Researcher: The surface our nanobody covers on PurS, a subunit of phosphoribosylformylglycinamidine synthase from Pseudomonadota, spans a helix, neighbouring strands and nearby loops.

The target sequence is: MKVRIYVMPRKEVLDPQGKAIMSSLSTLGFSNLQEVRQGKLLELTLAEQNTDKIADIVHEMCKKLLVNEIIEDYNFEIVQNT

The starting nanobody is: QVQLQESGGGLVQAGDSLRLSCAASGRSVSYLSMGWFRQAPGKEREFVAASGSSTEYADSVKGRFTISRNNAKNTVYLQMNSLKPEDTAVYYCVASSWFSSNYRYLLGESSYWGQGTQVTVSS

Backbone model:
């Protein structure tokens, strides 16, 4: 099963990469820009087929490595194929 | 999208128990953060319980209320024990696709809300 994991900085937390992007775009003339927040997308291929077990595995991976829950939130979904 | 339907509310006496149910459709509850909020007449909506990346309870309900899930029925429950008149409110089920250590994100614009179920606790 293929899984997509979206990781984004929490609203309350400083996001220096988003601020740098916003500053650069403003310098380039994009004046209607109110906010930029930068996250990451992870695509995993898991041998597991049980969707409840996949959810448990993903939560554990996020808590142990992929997500710093002090400053980040996450979302995940199974990618549908054939 | 996700739709939520609460049930199980009613009129009970202080000290009684109730179990609220929230049936979800459109997405498996295994892929949702779920929570319960309540609103008493004339008061702001307040947090009750959440099951997200971790389980959290409001201080006023800790030890009395338990949030749980049944994945096979795609349903989330709120078991309410030792009910008090102060627990009288409309109880709302809420869901989000995002998992956070902070239940306040369930108040965000991407969350799904049920229509609420009334719980009345008489003394």
């Amino acid at each position: 099963m293929k899984v997509r994991i979206y990781v984004m900085p929490r609203k309350e937390v400083l996001d220096p990469q988003g601020k740098a992007i916003m500053s650069s775009l403003s310098t380039l003339g994009f004046s209607n820009l109110q906010e930029v927040r930068q996250g990451k997308l992870l695509e995993l291929t898991l041998a597991e087929q049980n969707t409840d077990k996949i959810a448990d595995i993903v939560h554990e991976m996020c808590k142990k490595l992929l997500v710093n829950e002090i400053i980040e939130d996450y979302n995940f979904e199974i990618v549908q194929n054939t | 999208q996700v739709q939520l339907q609460e049930s199980g509310g009613g009129l009970v006496q202080a000290g009684d128990s109730l179990r609220l149910s929230c049936a979800a459709s459109g997405r498996s509850v295994s892929y949702l953060s779920m929570g319960w909020f309540r609103q008493a007449p004339g008061k702001e909506r307040e947090f009750v319980a959440a099951s997200g990346s971790s389980t959290e309870y409001a201080d006023s309900v800790k030890g009395r209320f338990t949030i749980s899930r049944n994945n096979a029925k795609n349903t989330v429950y709120l078991q309410m024990n030792s009910l008090k008149p102060e627990d009288t409110a409309v109880y709302y089920c809420v869901a989000s696709s995002w998992f956070s250590s902070n239940y306040r994100y369930l108040l965000g614009e991407s969350s799904y809300w049920g229509q609420g179920t009334q719980v009345t606790v008489s003394s």

How do they meet?

Modeller: All structures and binding effects here are computed predictions, not laboratory measurements. Numbering runs sequentially along each chain, with no antibody scheme. The binder's CDR1 lies against the target's helix around Asp52 and its strand at Phe76. CDR2 reaches the target's Lys63 and Glu69, while CDR3 follows the strand around Tyr74 and extends to Arg10. Each design is compared with its parent, the best binder so far.

Researcher: Sort Ser28→Thr, Tyr31→His and Ser100→Gln, taken together, into one of three bins: stronger binder, weaker binder or no change.

Modeller: A much weaker binder, by prediction. In the parent, Tyr31 hydrogen-bonds to the backbone of target Thr51 and rests against Thr51, Ala55, Phe76 and Ile78. Ser100 bonds to target Asp73, and Ser28 only grazes target Asp52. The variant cannot be placed reliably, so its contacts are unknown and no single mutation takes the blame.

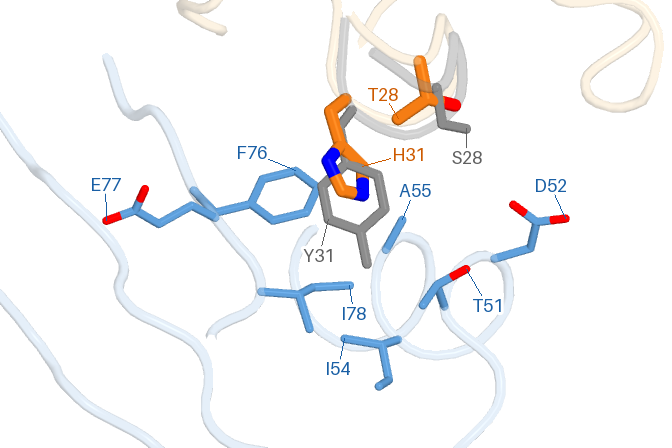
Tyr31→His and Ser28→Thr near target Thr51, Asp52 and Phe76, with old side chains gray, new ones orange and target residues blue. Each close-up shows one of several predicted models, with close polar atoms joined by dashes; some don't hold up in repeat predictions, and the text doesn't count them.

Researcher: Tell me whether Ser30→Glu, Ser53→His and Ser97→Gly leave binding better or worse.

Modeller: Worse, the prediction says. The parent's Ser30 hydrogen-bonds to target Asp52, and Ser53 to target Lys63 and Glu69, while Ser97 makes little contact. Glutamate might repel Asp52, but there is no dependable structure to check that against.

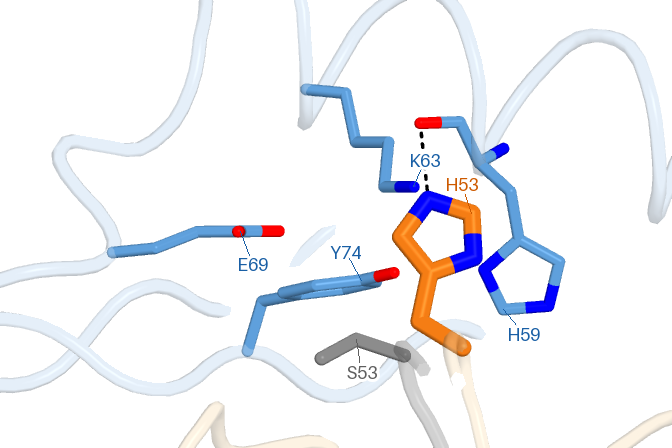
Ser53→His beside target His59, Lys63, Glu69 and Tyr74.

Researcher: Is the design with Arg27→Gly, Ser97→Tyr and Ser100→Val worse at binding than the parent?

Modeller: Yes, it is predicted to be far worse. Its placement is uncertain, but glycine cannot reproduce Arg27's hydrogen bond to the backbone of target Phe76, and valine lacks the hydroxyl that Ser100 offers target Asp73. The bulky new tyrosine may contribute too.

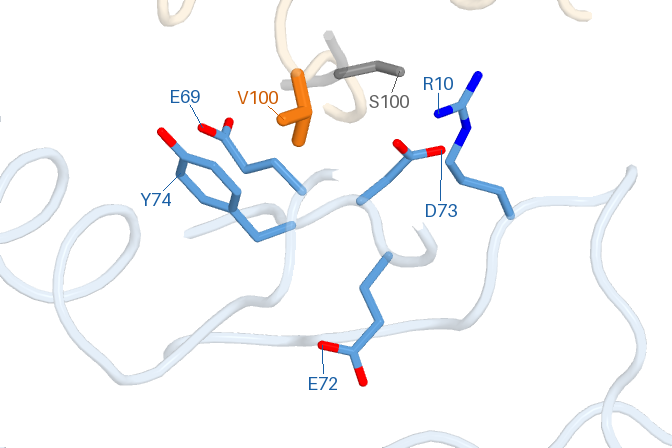
Ser100→Val, overlaid on the parent's pose, near target Arg10, Glu72 and Asp73.

Researcher: If we make Ser101→Arg alone, do we lose affinity?

Modeller: Yes, predicted affinity falls. Ser101 hydrogen-bonds to the target's Arg10 and to the backbone of its Glu69. No trustworthy arrangement emerges for the variant, though a long, positive side chain plausibly crowds this spot and repels Arg10.

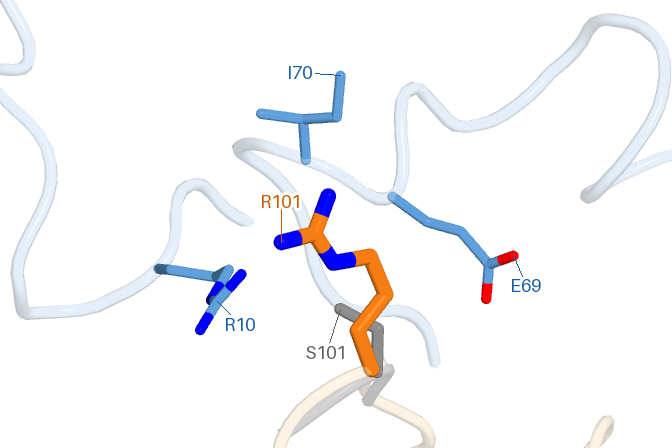
Ser101→Arg, overlaid on the parent's pose, with target Arg10, Glu69 and Ile70.

Researcher: Is Ser53→Arg with Phe99→Trp and Asn102→Tyr a gain in affinity?

Modeller: No, it reduces predicted affinity. Arg53 trades serine's bonds for ones to the backbone of target Glu69 and Glu72, and Tyr102 leans on target Arg10. Trp99 keeps phenylalanine's backbone bond to target Tyr74 and its packing with His59 and Tyr74, but loses Phe76. Ser101 also loses its bond to target Arg10, and Tyr31 its packing with target Thr51. The losses apparently outweigh the gains.

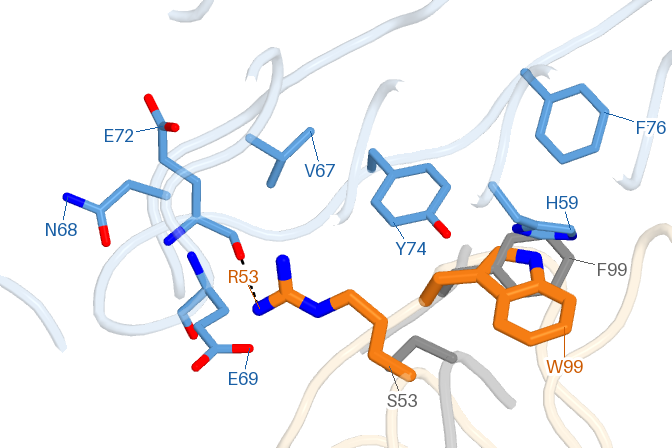
Ser53→Arg and Phe99→Trp among target His59, Glu69, Glu72, Tyr74 and Phe76.

Researcher: Where do Arg27→Asn, Ser30→Pro and Phe99→Tyr fall: stronger, weaker or unchanged?

Modeller: Much weaker, as modelled. The variant finds no convincing position. Asparagine may be too short for Arg27's bond to target Phe76, proline removes the hydroxyl that meets target Asp52, and tyrosine adds a polar group where Phe99 sits among the target's rings. Any of these could matter.

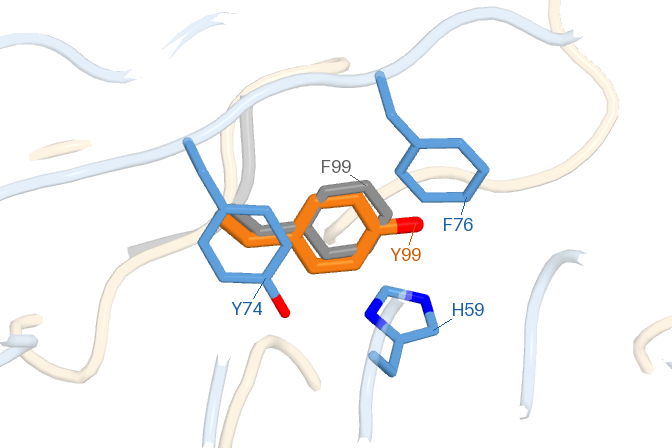
Phe99→Tyr beside target His59, Tyr74 and Phe76.

Researcher: Do Ser30→Glu, Ser100→Asp and Asn102→Glu leave binding better or worse?

Modeller: Far worse, by prediction. The two serines hydrogen-bond to target Asp52 and Asp73, and Asn102 lies near target Arg10 and Glu12. Each new acid therefore enters a spot near a target acid. Repulsion is a reasonable inference, although the bound geometry is unresolved.

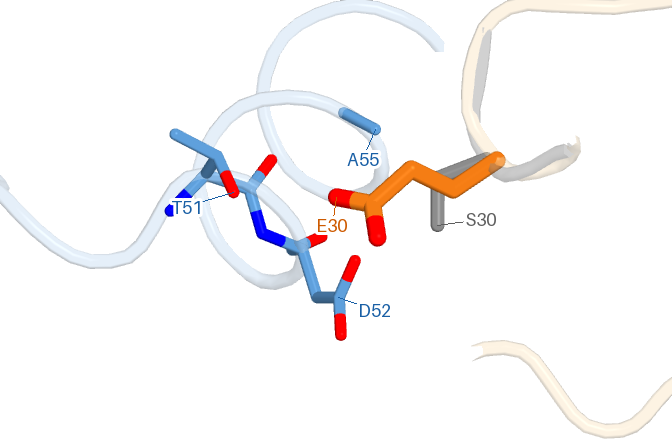
Ser30→Glu, overlaid on the parent's pose, near target Thr51, Asp52 and Ala55.

Researcher: Is the design with Ser28→Lys, Ser30→Asn and Ser97→Thr a worse binder?

Modeller: No, it is predicted to be better, and becomes the parent. Where Ser28 hardly reaches the target's Asp52, Lys28 forms a salt bridge with it and hydrogen-bonds to neighbouring Thr51. Asn30 keeps the Asp52 bond, packs against target Ala55 and bonds through its backbone to target His59. Thr97 turns a glancing contact with target Asn75 into a hydrogen bond. The credit belongs to the set.

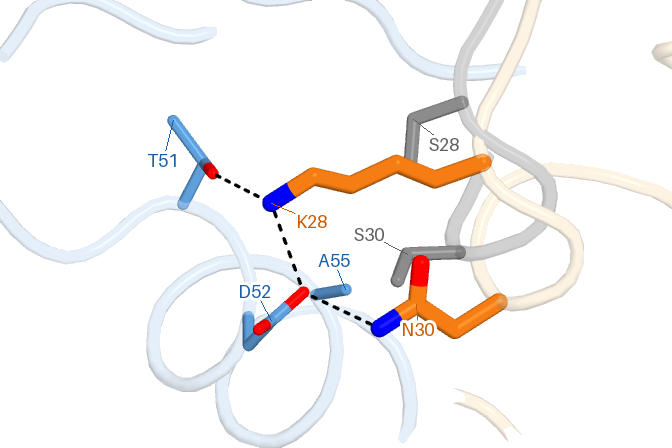
Ser30→Asn and Ser28→Lys with target Thr51, Asp52 and Ala55.

Researcher: If we make Tyr31→Phe, Thr97→Gln and Tyr105→Phe, do we lose affinity?

Modeller: No, predicted affinity is about the same, and the parent stays. Phe31 loses the bond to target Thr51 but still lies against Ala55, Phe76 and Ile78. Gln97 gives up the bond to target Asn75, Phe105 loosens from target Asp73, and Asn30 loses its bond to target His59. The contacts don't explain why these losses cost so little.

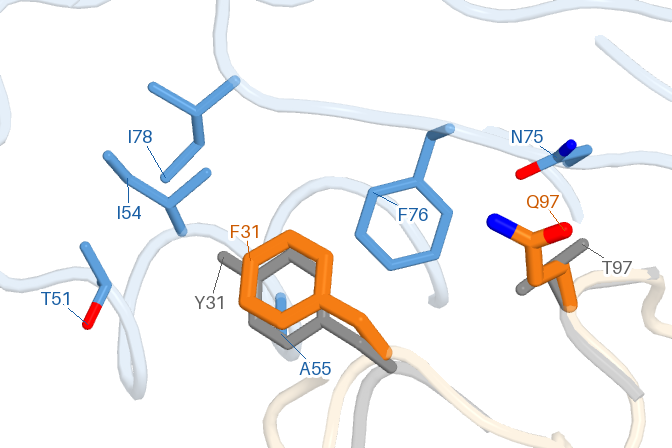
Tyr31→Phe and Thr97→Gln near target Thr51, Ala55, Asn75 and Phe76.

Researcher: Is Gly108→Asp a gain-of-affinity mutation?

Modeller: Yes, computed affinity improves, and it is carried forward. Gly108, in CDR3, has no lasting contact with the target, whereas aspartate forms a salt bridge with Lys11 in a target loop. This acid has a positive partner, which probably explains the gain.

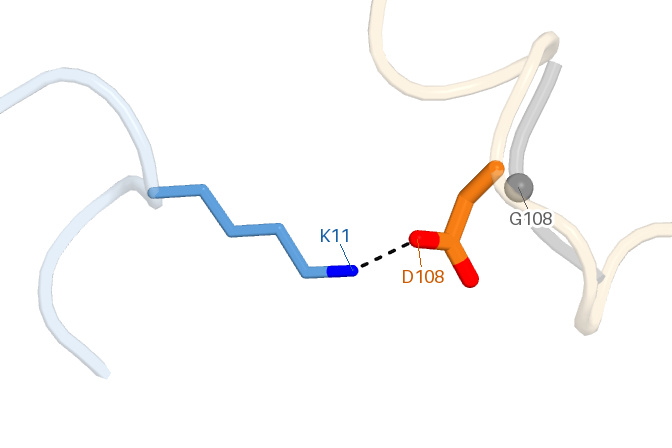
Gly108→Asp beside target Lys11.

Researcher: Does Tyr31→Leu give a stronger binder, a weaker one or no change?

Modeller: A weaker one, in the prediction. Of tyrosine's target partners, Thr51, Ala55, Phe76 and Ile78, leucine keeps only Phe76. Thr97's bond to target Asn75 goes too. Being hydrophobic seems insufficient: spanning the gap between helix and strand may take a ring.

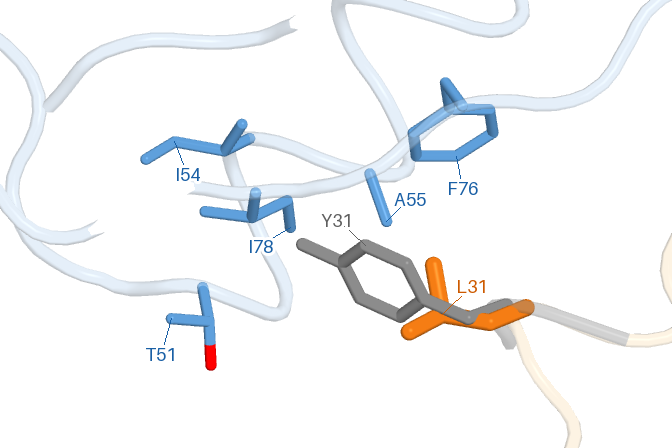
Tyr31→Leu among target Thr51, Ala55, Phe76 and Ile78.

Researcher: Tell me whether Ser100→Ala binds better or worse than the parent.

Modeller: Worse, as computed. Alanine still touches target Asp73 but cannot hydrogen-bond to it. Since only a hydroxyl is removed, that bond is the likely source of the difference.

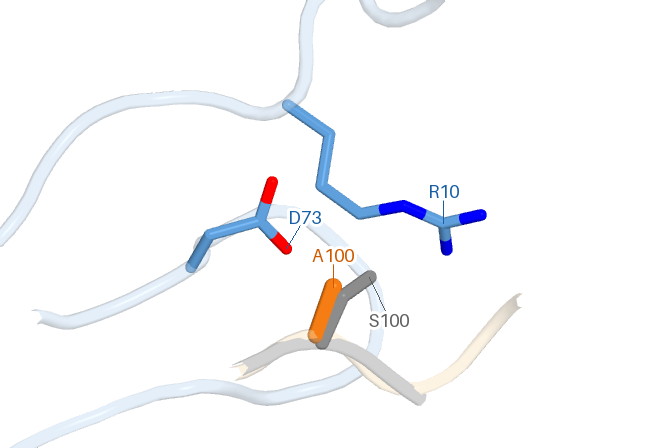
Ser100→Ala with target Arg10 and Asp73.

Researcher: Is the combination of Tyr31→Asp, Ser53→Ala and Phe99→Tyr worse at binding?

Modeller: Yes, it is expected to be far worse. A charge replaces the ring against target Phe76 and Ile78, the hydroxyl bonding to target Glu69 disappears, and a new one appears on the ring beside target Tyr74. Without a reliable complex, these effects remain conjecture.

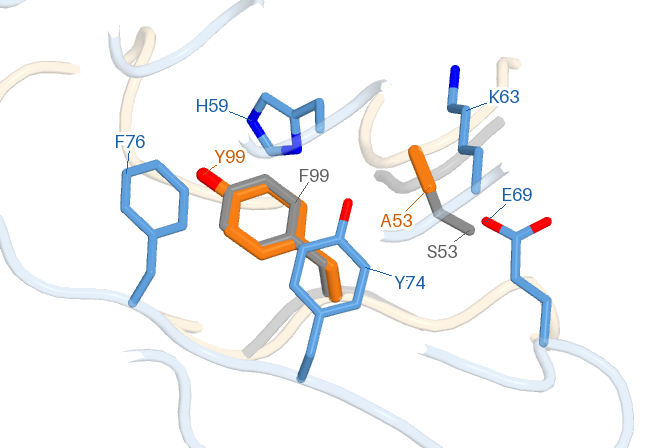
Phe99→Tyr and Ser53→Ala near target His59, Lys63, Glu69 and Tyr74.

Researcher: Do we lose affinity with Ser100→Asp by itself?

Modeller: Yes, modelled affinity falls. Aspartate gains a salt bridge to target Arg10, but replaces serine's hydrogen bond to target Asp73 with two negative charges side by side. The new bridge apparently cannot pay for that.

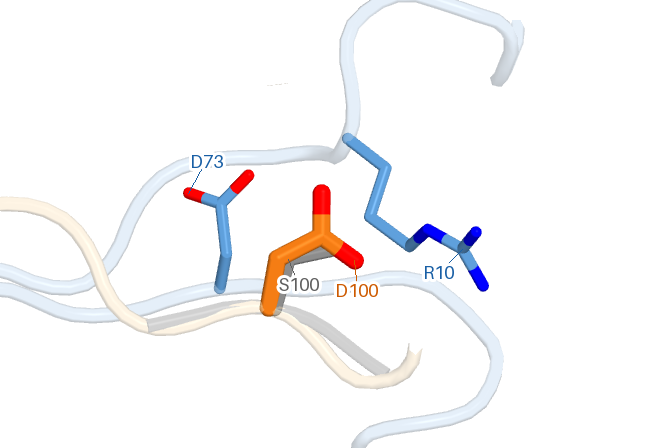
Ser100→Asp with target Arg10 and Asp73.

Researcher: Does Tyr31→Trp gain affinity?

Modeller: No, it reduces predicted affinity. Tryptophan keeps tyrosine's contacts and adds target Ile54 and Glu77, while the binder's Asn30 loses its packing against target Ala55. The larger ring may displace its neighbour, but the contacts alone don't account well for the result.

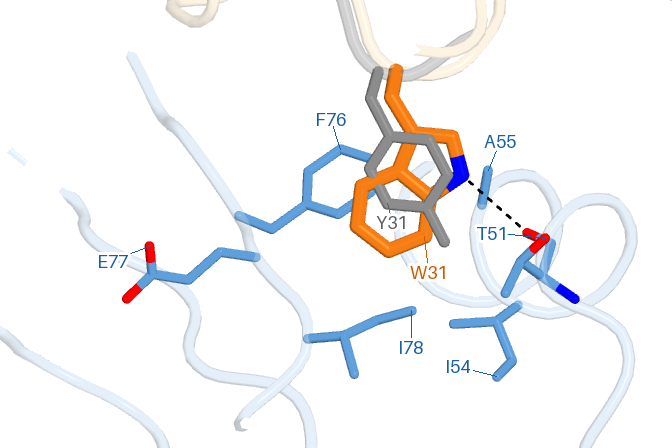
Tyr31→Trp among target Thr51, Ile54, Ala55, Phe76, Glu77 and Ile78.

Researcher: Sort Ser53→Gly with Phe99→Trp and Ser100→Lys: stronger, weaker or no change?

Modeller: Much weaker, by prediction. The hydroxyls that bond to target Glu69 and Asp73 are both gone, and the ring beside target Tyr74 grows. Lysine might seem a natural partner for Asp73, but no credible binding mode emerges to support that pairing.

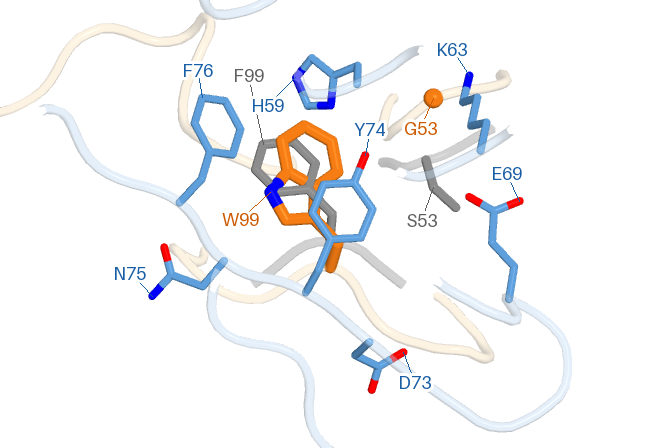
Phe99→Trp and Ser53→Gly, overlaid on the parent's pose, near target His59, Glu69, Tyr74 and Phe76.

Researcher: Do Ser53→Phe, Ser54→Arg and Tyr105→His leave binding better or worse?

Modeller: Better, as modelled, and this becomes the parent. Phe53 exchanges serine's hydrogen bonds for packing against target Lys63, Val67, Glu69 and Tyr74. Arg54 forms a salt bridge with Glu69, where Ser54 has no stable contact. Position 105 has no consistent partner in either design. The CDR2 pair probably supplies the gain, though neither mutation is isolated.

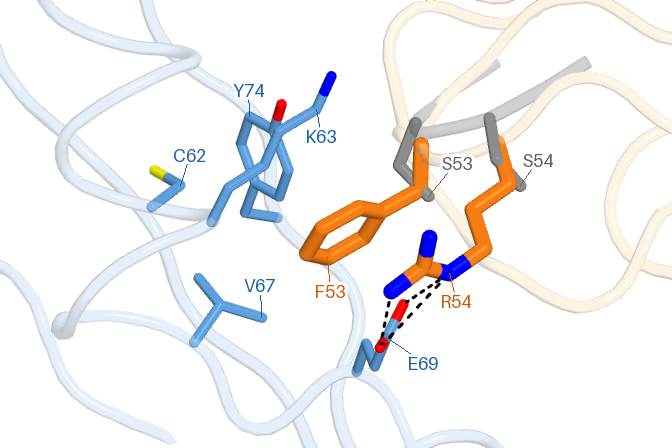
Ser53→Phe and Ser54→Arg with target Lys63, Val67, Glu69 and Tyr74.

Researcher: Is Tyr31→Asp alone worse than this parent?

Modeller: Yes, predicted binding is far worse. Aspartate retains only the contact with target Phe76. Arg27 also loses its bond to that residue's backbone, and Asn30 its packing against target Ala55. A short, charged group on this largely nonpolar patch seems to unsettle the surrounding CDR1.

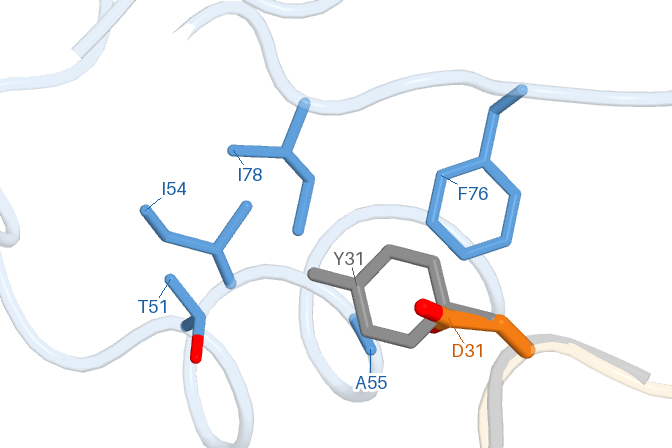
Tyr31→Asp among target Thr51, Ala55, Phe76 and Ile78.

Researcher: Is Trp98→Tyr with Asn102→Glu and His105→Tyr a gain in affinity?

Modeller: No, predicted affinity drops sharply. Trp98 covers target Tyr6, Met8, Asp73, Tyr74 and Asn75, while tyrosine keeps only Asn75, albeit with a hydrogen bond. Glu102 touches target Arg10 but gives up the bond to target Glu12, and Ser101 loses its bond to Arg10. Tyr105 merely brushes target Asp73, and Lys28 gains a bond to target Thr51. The lost tryptophan packing is a likely cause, but cannot be separated from the rest.

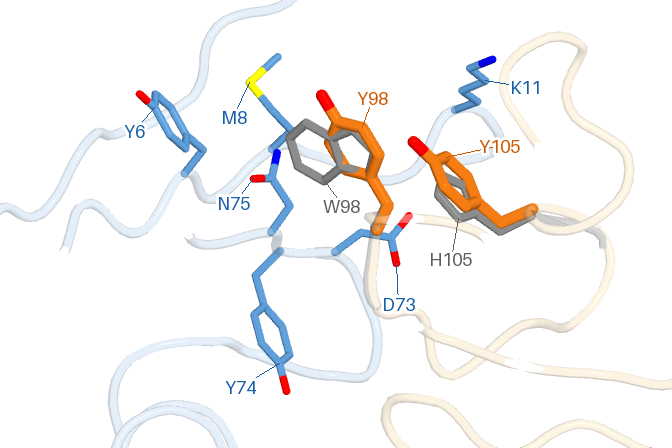
Trp98→Tyr and His105→Tyr near target Tyr6, Met8, Asp73 and Asn75.

Researcher: Which design is best overall?

Modeller: The one carrying Ser28→Lys, Ser30→Asn, Ser53→Phe, Ser54→Arg, Ser97→Thr, Tyr105→His and Gly108→Asp. It is predicted to bind far better than the start, with moderate confidence in its interface.

Its sequence is: QVQLQESGGGLVQAGDSLRLSCAASGRKVNYLSMGWFRQAPGKEREFVAASGFRTEYADSVKGRFTISRNNAKNTVYLQMNSLKPEDTAVYYCVASTWFSSNYRHLLDESSYWGQGTQVTVSS

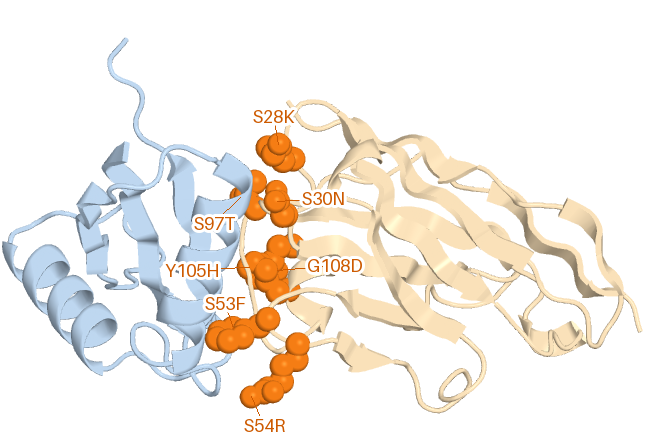
The whole final complex, with the target pale blue, the binder pale orange and side chains that differ from the start as orange spheres.

Researcher: What does this target want from a binder?

Modeller: The predictions favor an aromatic core. Binder position 31 suits tyrosine between the target's helix and strand, with phenylalanine tolerated in one combination. Trp98 lies across the strands, Phe99 pairs its backbone with target Tyr74, and Phe53 covers the patch around target Val67, though evidence for those three comes only from combined mutations.

Around that core, they favor small, neutral hydrogen-bonding groups: Ser100 for target Asp73, Ser101 for target Arg10 and, less certainly, Asn30 for target Asp52 and Thr97 for target Asn75. Arg27 holds the backbone of target Phe76. They also favor complementary charges at positions that start with little contact: Asp108 for target Lys11, which helps on its own, Lys28 for target Asp52 and Arg54 for target Glu69.

They disfavor leucine, tryptophan and especially aspartate at binder position 31, alanine or aspartate at 100, and arginine at 101. Every design that replaces Trp98 or Phe99 is also predicted to bind worse, so the safer course is to keep those rings and add matched contacts around them.